# Designing a minibinder against molybdopterin converting factor

The chemical problem at this site on molybdopterin converting factor, from a Chloroflexota bacterium, is to cover aromatic, methionine and proline side chains while satisfying the charges and exposed backbone around them. The binder is a 63-residue miniprotein with three helices and a short C-terminal tail. All structures and effects on binding described here are computed predictions, not laboratory measurements.

Target sequence: MDVHVRCFAILRELSADSTQFALVDGASIDEAWDALAERYPALSPHRPYVRAARNGAYAAWEETLVNGDEVAFLPPVSGGETRTAIVEGPIDERAVEADLAGEGHGAVVTFVGRARNRSDDDREVLELEYEAYGPMAERVLDEIASEAAERWGASVGVVHRIGRVPIGEASVAIVCAAPHRDAAFQASRYVIEAIKERLPIWKRERFSDGSEWKRPGA

Starting binder: SKKEKEHKEPVEHFRKLVEEVEDPEIKKEAKEIVEEMKKNLDYSLKSKVEFWQKLKKVIGLSY

Predicted complex (target, then binder):
Amino acid sequence: MDVHVRCFAILRELSADSTQFALVDGASIDEAWDALAERYPALSPHRPYVRAARNGAYAAWEETLVNGDEVAFLPPVSGGETRTAIVEGPIDERAVEADLAGEGHGAVVTFVGRARNRSDDDREVLELEYEAYGPMAERVLDEIASEAAERWGASVGVVHRIGRVPIGEASVAIVCAAPHRDAAFQASRYVIEAIKERLPIWKRERFSDGSEWKRPGA
Amino acid sequence: SKKEKEHKEPVEHFRKLVEEVEDPEIKKEAKEIVEEMKKNLDYSLKSKVEFWQKLKKVIGLSY
Repeated sequence: MDVHVRCFAILRELSADSTQFALVDGASIDEAWDALAERYPALSPHRPYVRAARNGAYAAWEETLVNGDEVAFLPPVSGGETRTAIVEGPIDERAVEADLAGEGHGAVVTFVGRARNRSDDDREVLELEYEAYGPMAERVLDEIASEAAERWGASVGVVHRIGRVPIGEASVAIVCAAPHRDAAFQASRYVIEAIKERLPIWKRERFSDGSEWKRPGA
Repeated sequence: SKKEKEHKEPVEHFRKLVEEVEDPEIKKEAKEIVEEMKKNLDYSLKSKVEFWQKLKKVIGLSY
């Protein structure tokens, strides 16, 4: 029998939009996946996290197929929720997690960037101040969160603090919630790296040796 | 229009940031980037991010 197999989001990137397979009569959805993963081996690690649909309705992996069926494989969340904010006060990363994570999320990865008492060149830092172009920073942050949510099917929350940040307090919190750990970790890594590269936020450091804030172009 | 005004708003913000630059050679280079952004007809967020990345590298800002 002939079946059409469609993949979405990350699964499409690792395979193709649509592929036709000739399967043994009475083959299951699970056997259709096995055929697809044989052609596109990069799919195999995703199997535990994938949902299957038959002719537009979610279906069990054991369900048998008939000639002309369409089978769709979807990541566990097709574009999760996003929450982003730029704030002047302390970050409550547990509140972000509680608002974002649901019963379908078996993994939550929380990254917290904290103000350290040592600079990259190993000088003692007494205080940080973060500056931003707020309107653009908000738009860029939302874009980054949405990209990660769509790419990995994760729910993504990001809060970035601006203004004065005491040593040991959080300057940024990134919460990525997903059914399983691989998507949560990958989304979290993508978000922090994209923030460092794209977000119009920068820090000033006051050092213990009596030096003042480093000004732009100083 | 509204789209032109929204495009000009980040240009003015970055111009103000450049005014804080002390080194005259760095300030000159930074001003050239802001002027290039001002003349740019691509109003996309991606374009604005690219100008930001150039600007922060020239004036030595870190995340």

At the outset, the binder's first helix lies along target Y133, M136 and W202, and the loop after it meets target R215 and P216. The third helix runs from target R139 toward the K196 to W202 stretch, and the tail reaches target H160 and K203.

Variant 1. D23N, in the loop after helix 1, leaves the score about where it was. The aspartate only grazes target G217, whereas the asparagine variant makes a backbone-to-backbone hydrogen bond with it. That bond does not use the new amide and brings no evident benefit here, so the starting design stays.

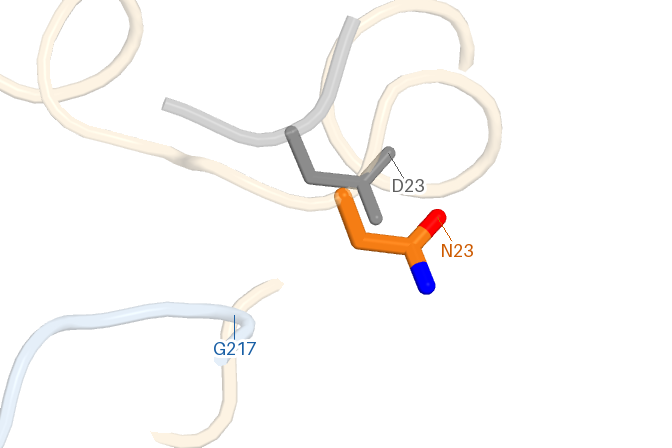
D23N beside target G217, with the old side chain in gray, the new one in orange and the target in blue. In every panel, a dashed line is a polar contact in that particular model; the text goes by what most predictions agree on, which may be fewer bonds.

Variant 2. V49L, in helix 3, is disfavored by the calculation. The valine rests against target R198, and with leucine the binder can no longer be placed reliably. Both residues are hydrophobic, so the longer, differently branched side chain may simply not fit, although there is no trustworthy structure to confirm it.

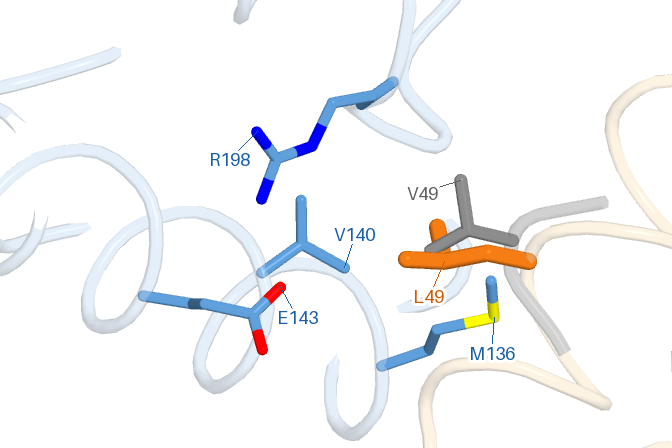
V49L with target M136, V140, E143 and R198.

Variant 3. V18A with V21A is far inferior by the score. Binder V18, in helix 1, has no persistent target contact, while V21 in the following loop sits against target P216. The variant's placement is uncertain. Trimming both valines could remove internal support as well as a hydrophobic contact, but their shares cannot be separated.

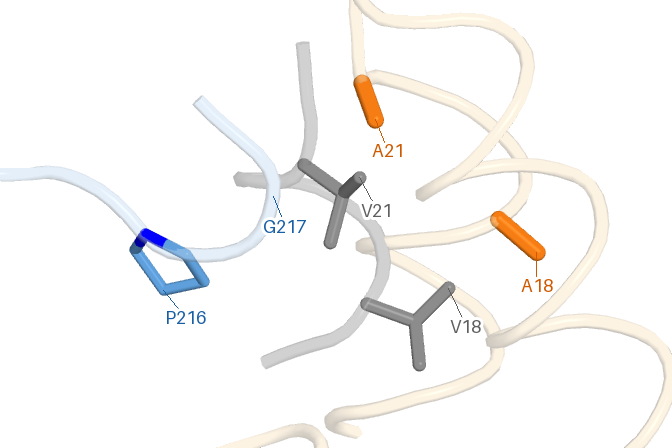
V18A and V21A, overlaid on the earlier design's pose, near target P216 and G217.

Variant 4. E29I, in helix 2, makes little difference to the calculation. Neither side chain keeps a contact with the target, and a new contact elsewhere, between binder V49 and target M136, yields no net gain. The change is not kept.

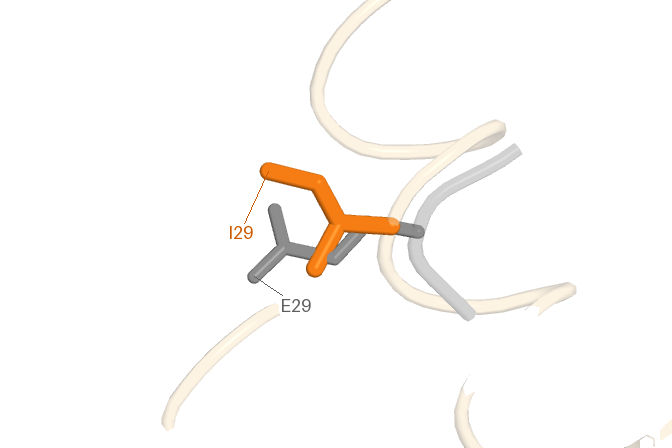
E29I, with no target residue near enough to be drawn.

Variant 5. Combining D23H and L45V gives a variant that the calculation disfavors. Binder H23 gains the backbone hydrogen bond to target G217. In helix 3, L45 lies against target R139 and V140, and valine keeps R139 but exchanges V140 for E143. Binder W52 also loses its packing against target L199, while binder Y63 picks up target I201. A less snug helix 3 is plausible, but neither change is isolated.

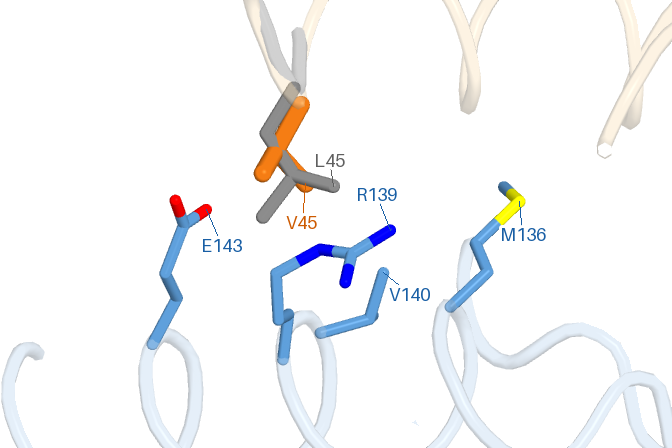
L45V among target M136, R139, V140 and E143.

Variant 6. V21M with Y63F is inferior by the score. Before the changes, binder V21 contacts target P216, and the terminal Y63 nestles against target H160, I195 and K196, hydrogen bonding to H160. Phenylalanine lacks the hydroxyl for such a bond, and methionine needs more room than valine. Either could matter, and the model gives no dependable arrangement to inspect.

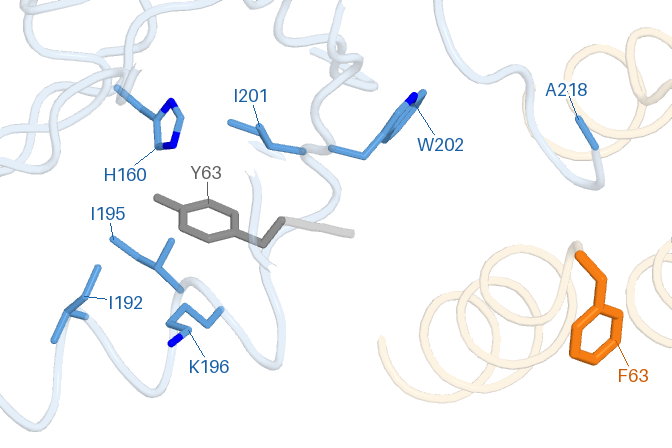
Y63F, overlaid on the earlier design's pose, with target residues including H160, I195, K196 and I201.

Variant 7. P10L, in helix 1, is strongly favored by the calculation. Proline contacts target Y133, while leucine reaches both Y133 and M136. The likely gain is fuller coverage of this hydrophobic patch, perhaps with a more regular helix, since leucine supplies the backbone NH that proline lacks. This becomes the best design so far, and L10 is carried forward.

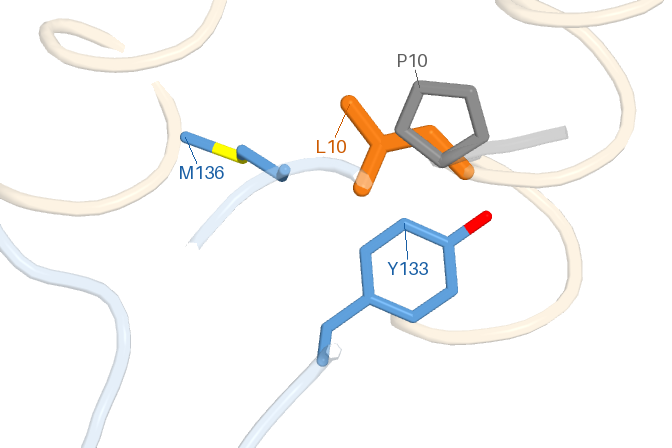
P10L next to target Y133 and M136.

Variant 8. I59A, late in helix 3, scores level with the best design so far and is not adopted. Alanine gives up the side-chain contact with target P216 but retains the backbone hydrogen bond to G217. The isoleucine's bulk seems dispensable, possibly because binder V21 and L61 also cover that proline.

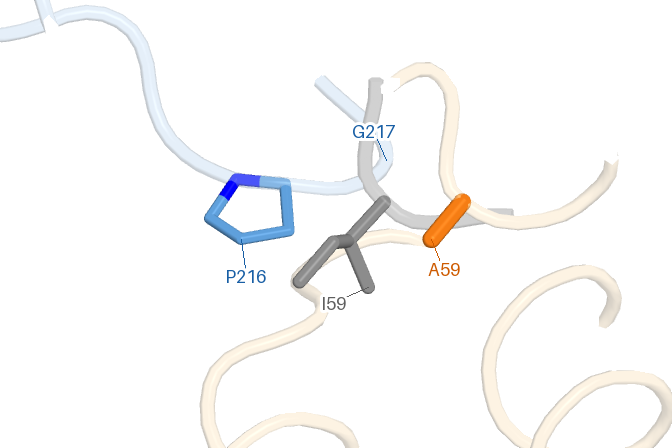
I59A beside target P216 and G217.

Variant 9. With L10W and K48D together, the calculation shows no real preference. Tryptophan covers target Y133 and M136 as leucine does. In helix 3, aspartate removes a positive charge near target R139 but loses most of the lysine's packing against M136, which binder F14 now meets more closely. Gains and losses may cancel, and L10 and K48 remain.

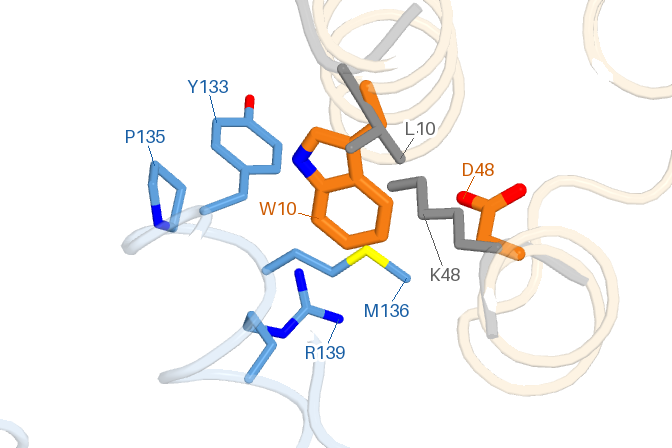
L10W and K48D with target Y133, P135, M136 and R139.

Variant 10. The pair L10F and L45H is inferior by the score. Phenylalanine retains target Y133 and M136. Binder L45, which in the best design so far contacts target R139, V140 and E143, gives way to a histidine that keeps R139, hydrogen bonds to E143 and leaves V140. Extra packing by binder F14 and V49, and separation of binder K48 from target R139, do not compensate. Lost hydrophobic cover on V140 may be the cost, though L10F could contribute.

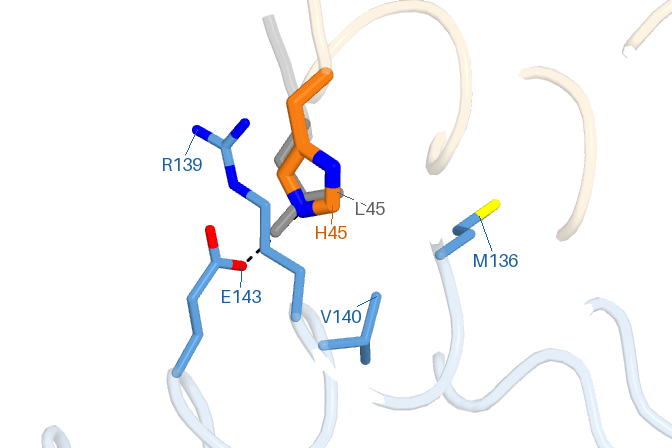
L45H among target M136, R139, V140 and E143.

Variant 11. I26Q with L45V is neither favored nor disfavored, and is set aside. In helix 2, glutamine leaves target G217 and only brushes R215, while V45 holds target R139 and E143 without V140. The binder loses two packing partners for target P216 and a salt bridge to R215, but its E9 and H13 gain contacts with target Y133 and A132, respectively. Valine at 45 is thus tolerated in this company, so losing V140 does not always carry a net penalty.

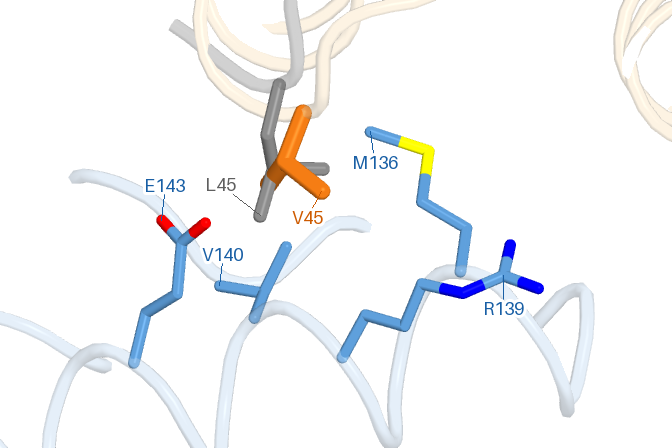
L45V with target M136, R139, V140 and E143.

Variant 12. Q53R, in helix 3, leaves the score essentially unchanged. Glutamine hydrogen bonds to the backbone of target E197, whereas arginine lies against that residue and forms a salt bridge. One polar interaction apparently replaces another of similar worth, and Q53 stays.

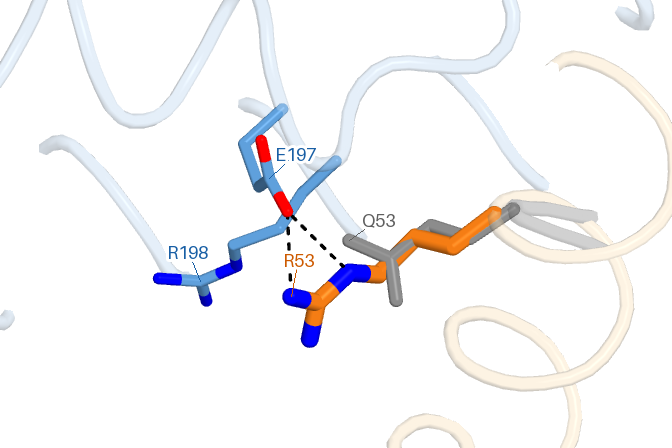
Q53R beside target E197 and R198.

Variant 13. F14I, in helix 1, is disfavored by the calculation. In the best design so far the phenylalanine only skims target M136, and isoleucine makes no lasting contact. So small a loss hardly explains the result. The ring may instead support the binder's own helical packing.

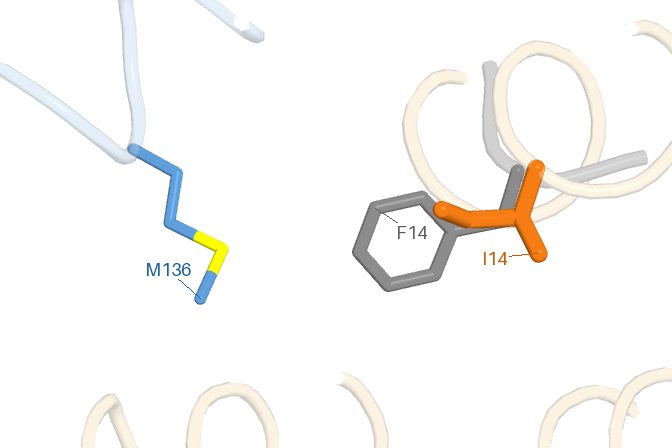
F14I near target M136.

Variant 14. F14I combined with I26M is inferior by the score. Binder position 14 again loses its light touch on target M136, while methionine rests on target G217 as I26 does. Since F14I is disfavored alone, it is the probable cause, and I26M does not rescue it.

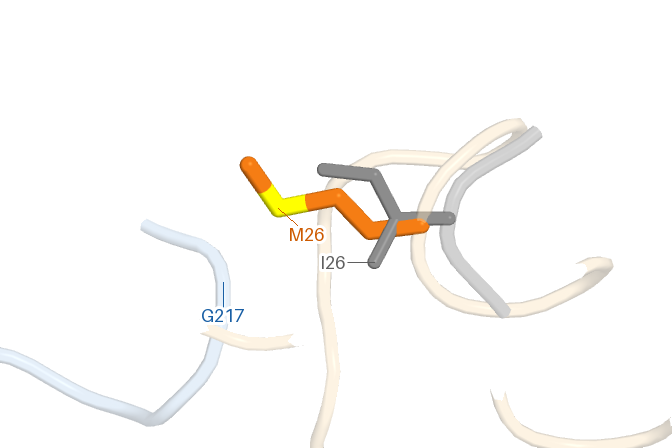
I26M next to target G217.

Variant 15. Two charge reversals, E20K and K38E, come out about even with the best design so far. At the end of helix 1, E20 lightly touches target R215 and P216, and lysine is similarly marginal against E131 and P216. Position 38, in helix 2, has no stable contact either way. Binder E22 loses its salt bridge to target R215 at no evident net cost. Neither change is retained.

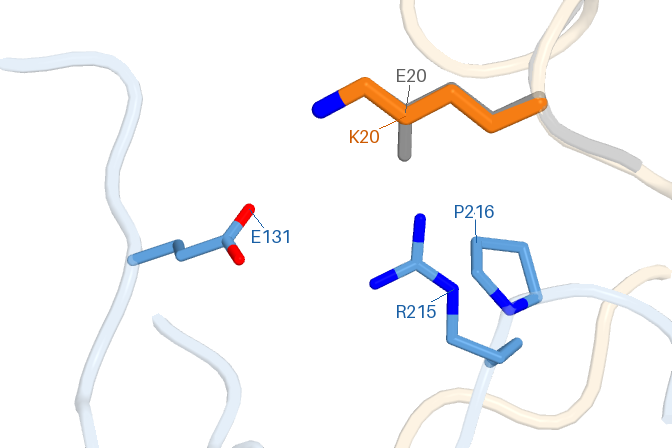
E20K with target E131, R215 and P216.

Variant 16. V21T is about neutral in the calculation. The loop valine's packing against target P216 becomes a glancing contact with P216 and G217. Threonine is more polar but has nearly the same branched shape, which may be enough here. Valine stays.

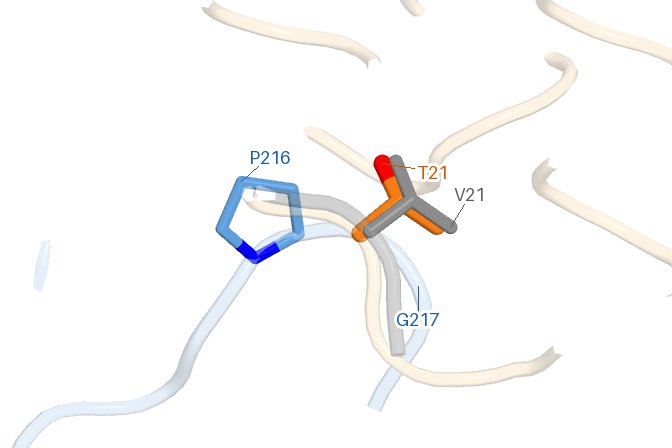
V21T beside target P216 and G217.

Variant 17. E20N with L61I is disfavored by the calculation. Binder N20 remains peripheral, grazing target R215, and in the tail isoleucine contacts target W202 and P216 as leucine does. However, the neighboring S62 loses its backbone hydrogen bond to target K203, and binder L45 loses target E143, although binder H13 gains W202. Branching close to the backbone may shift the tail, but the pair does not establish that.

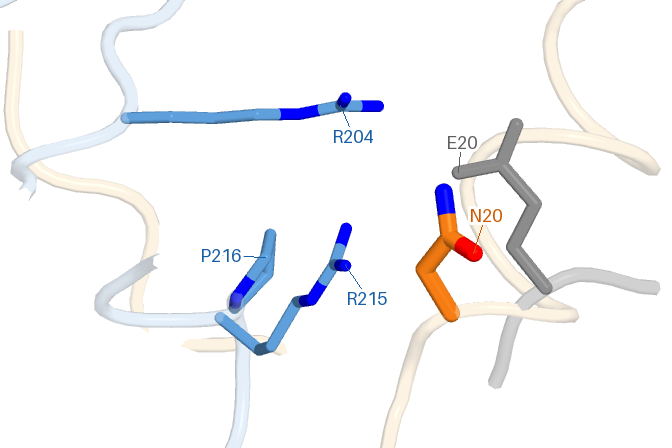
E20N with target R204, R215 and P216.

Variant 18. H13Y with D23N is superior by the score, and both changes are kept. In helix 1, histidine contacts target Y133, whereas the larger tyrosine ring spans Y133 and W202. Binder N23 again makes the backbone hydrogen bond to target G217, and binder Y63 adds target I201. D23N alone is neutral in the starting design, which points toward the aromatic packing, though H13Y is never tested separately.

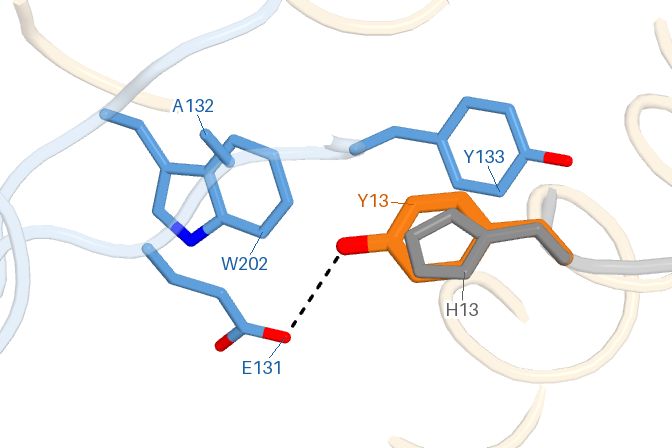
H13Y with target E131, A132, Y133 and W202.

The best design overall is variant 18, which carries P10L, H13Y and D23N. It is far superior to the start by the score, and its interface is predicted with confidence.

Final binder: SKKEKEHKELVEYFRKLVEEVENPEIKKEAKEIVEEMKKNLDYSLKSKVEFWQKLKKVIGLSY

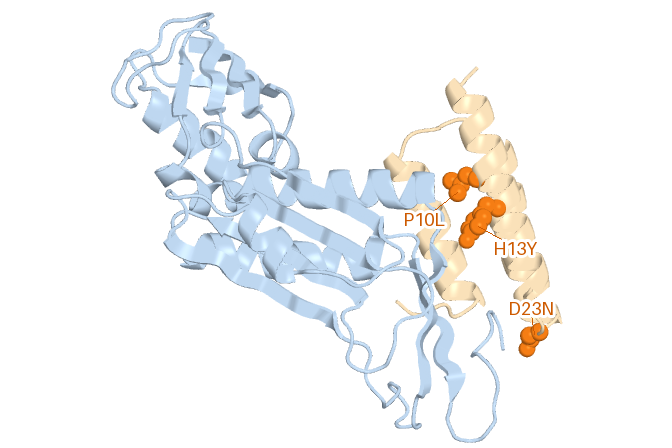
The final complex, with the target in pale blue, the binder in pale orange and the side chains changed from the start as orange spheres.

Against this target, the predictions most clearly favor hydrophobic coverage of Y133, M136 and W202 by the binder's first helix: leucine rather than proline at 10, tyrosine at 13, and L17 alongside them. They also prefer phenylalanine to isoleucine at 14, despite its scant contact.

In helix 3, the favored design places L45 across target R139, V140 and E143, a compact V49 against R198, and W52 on L199, P200 and W202. Binder Q53 and K56 donate hydrogen bonds to the target backbone. In the tail, L61 covers target W202 and P216, S62 pairs with the K203 backbone, and Y63 hydrogen bonds to H160. The roles of binder L17, W52, K56 and S62 rest on modelled contacts alone, since none is varied.

The predictions argue against leucine at 49 and against shrinking both valines at 18 and 21. Less certainly, because the evidence comes from paired changes, they discourage histidine at 45 and alterations to L61 or Y63. Charge changes at 20, 38, 48 and 53 are tolerated in the variants tried but bring no gain. What the predictions favor is fuller nonpolar packing along helix 1, with the fit of helix 3 and the tail's hydrogen bonds preserved.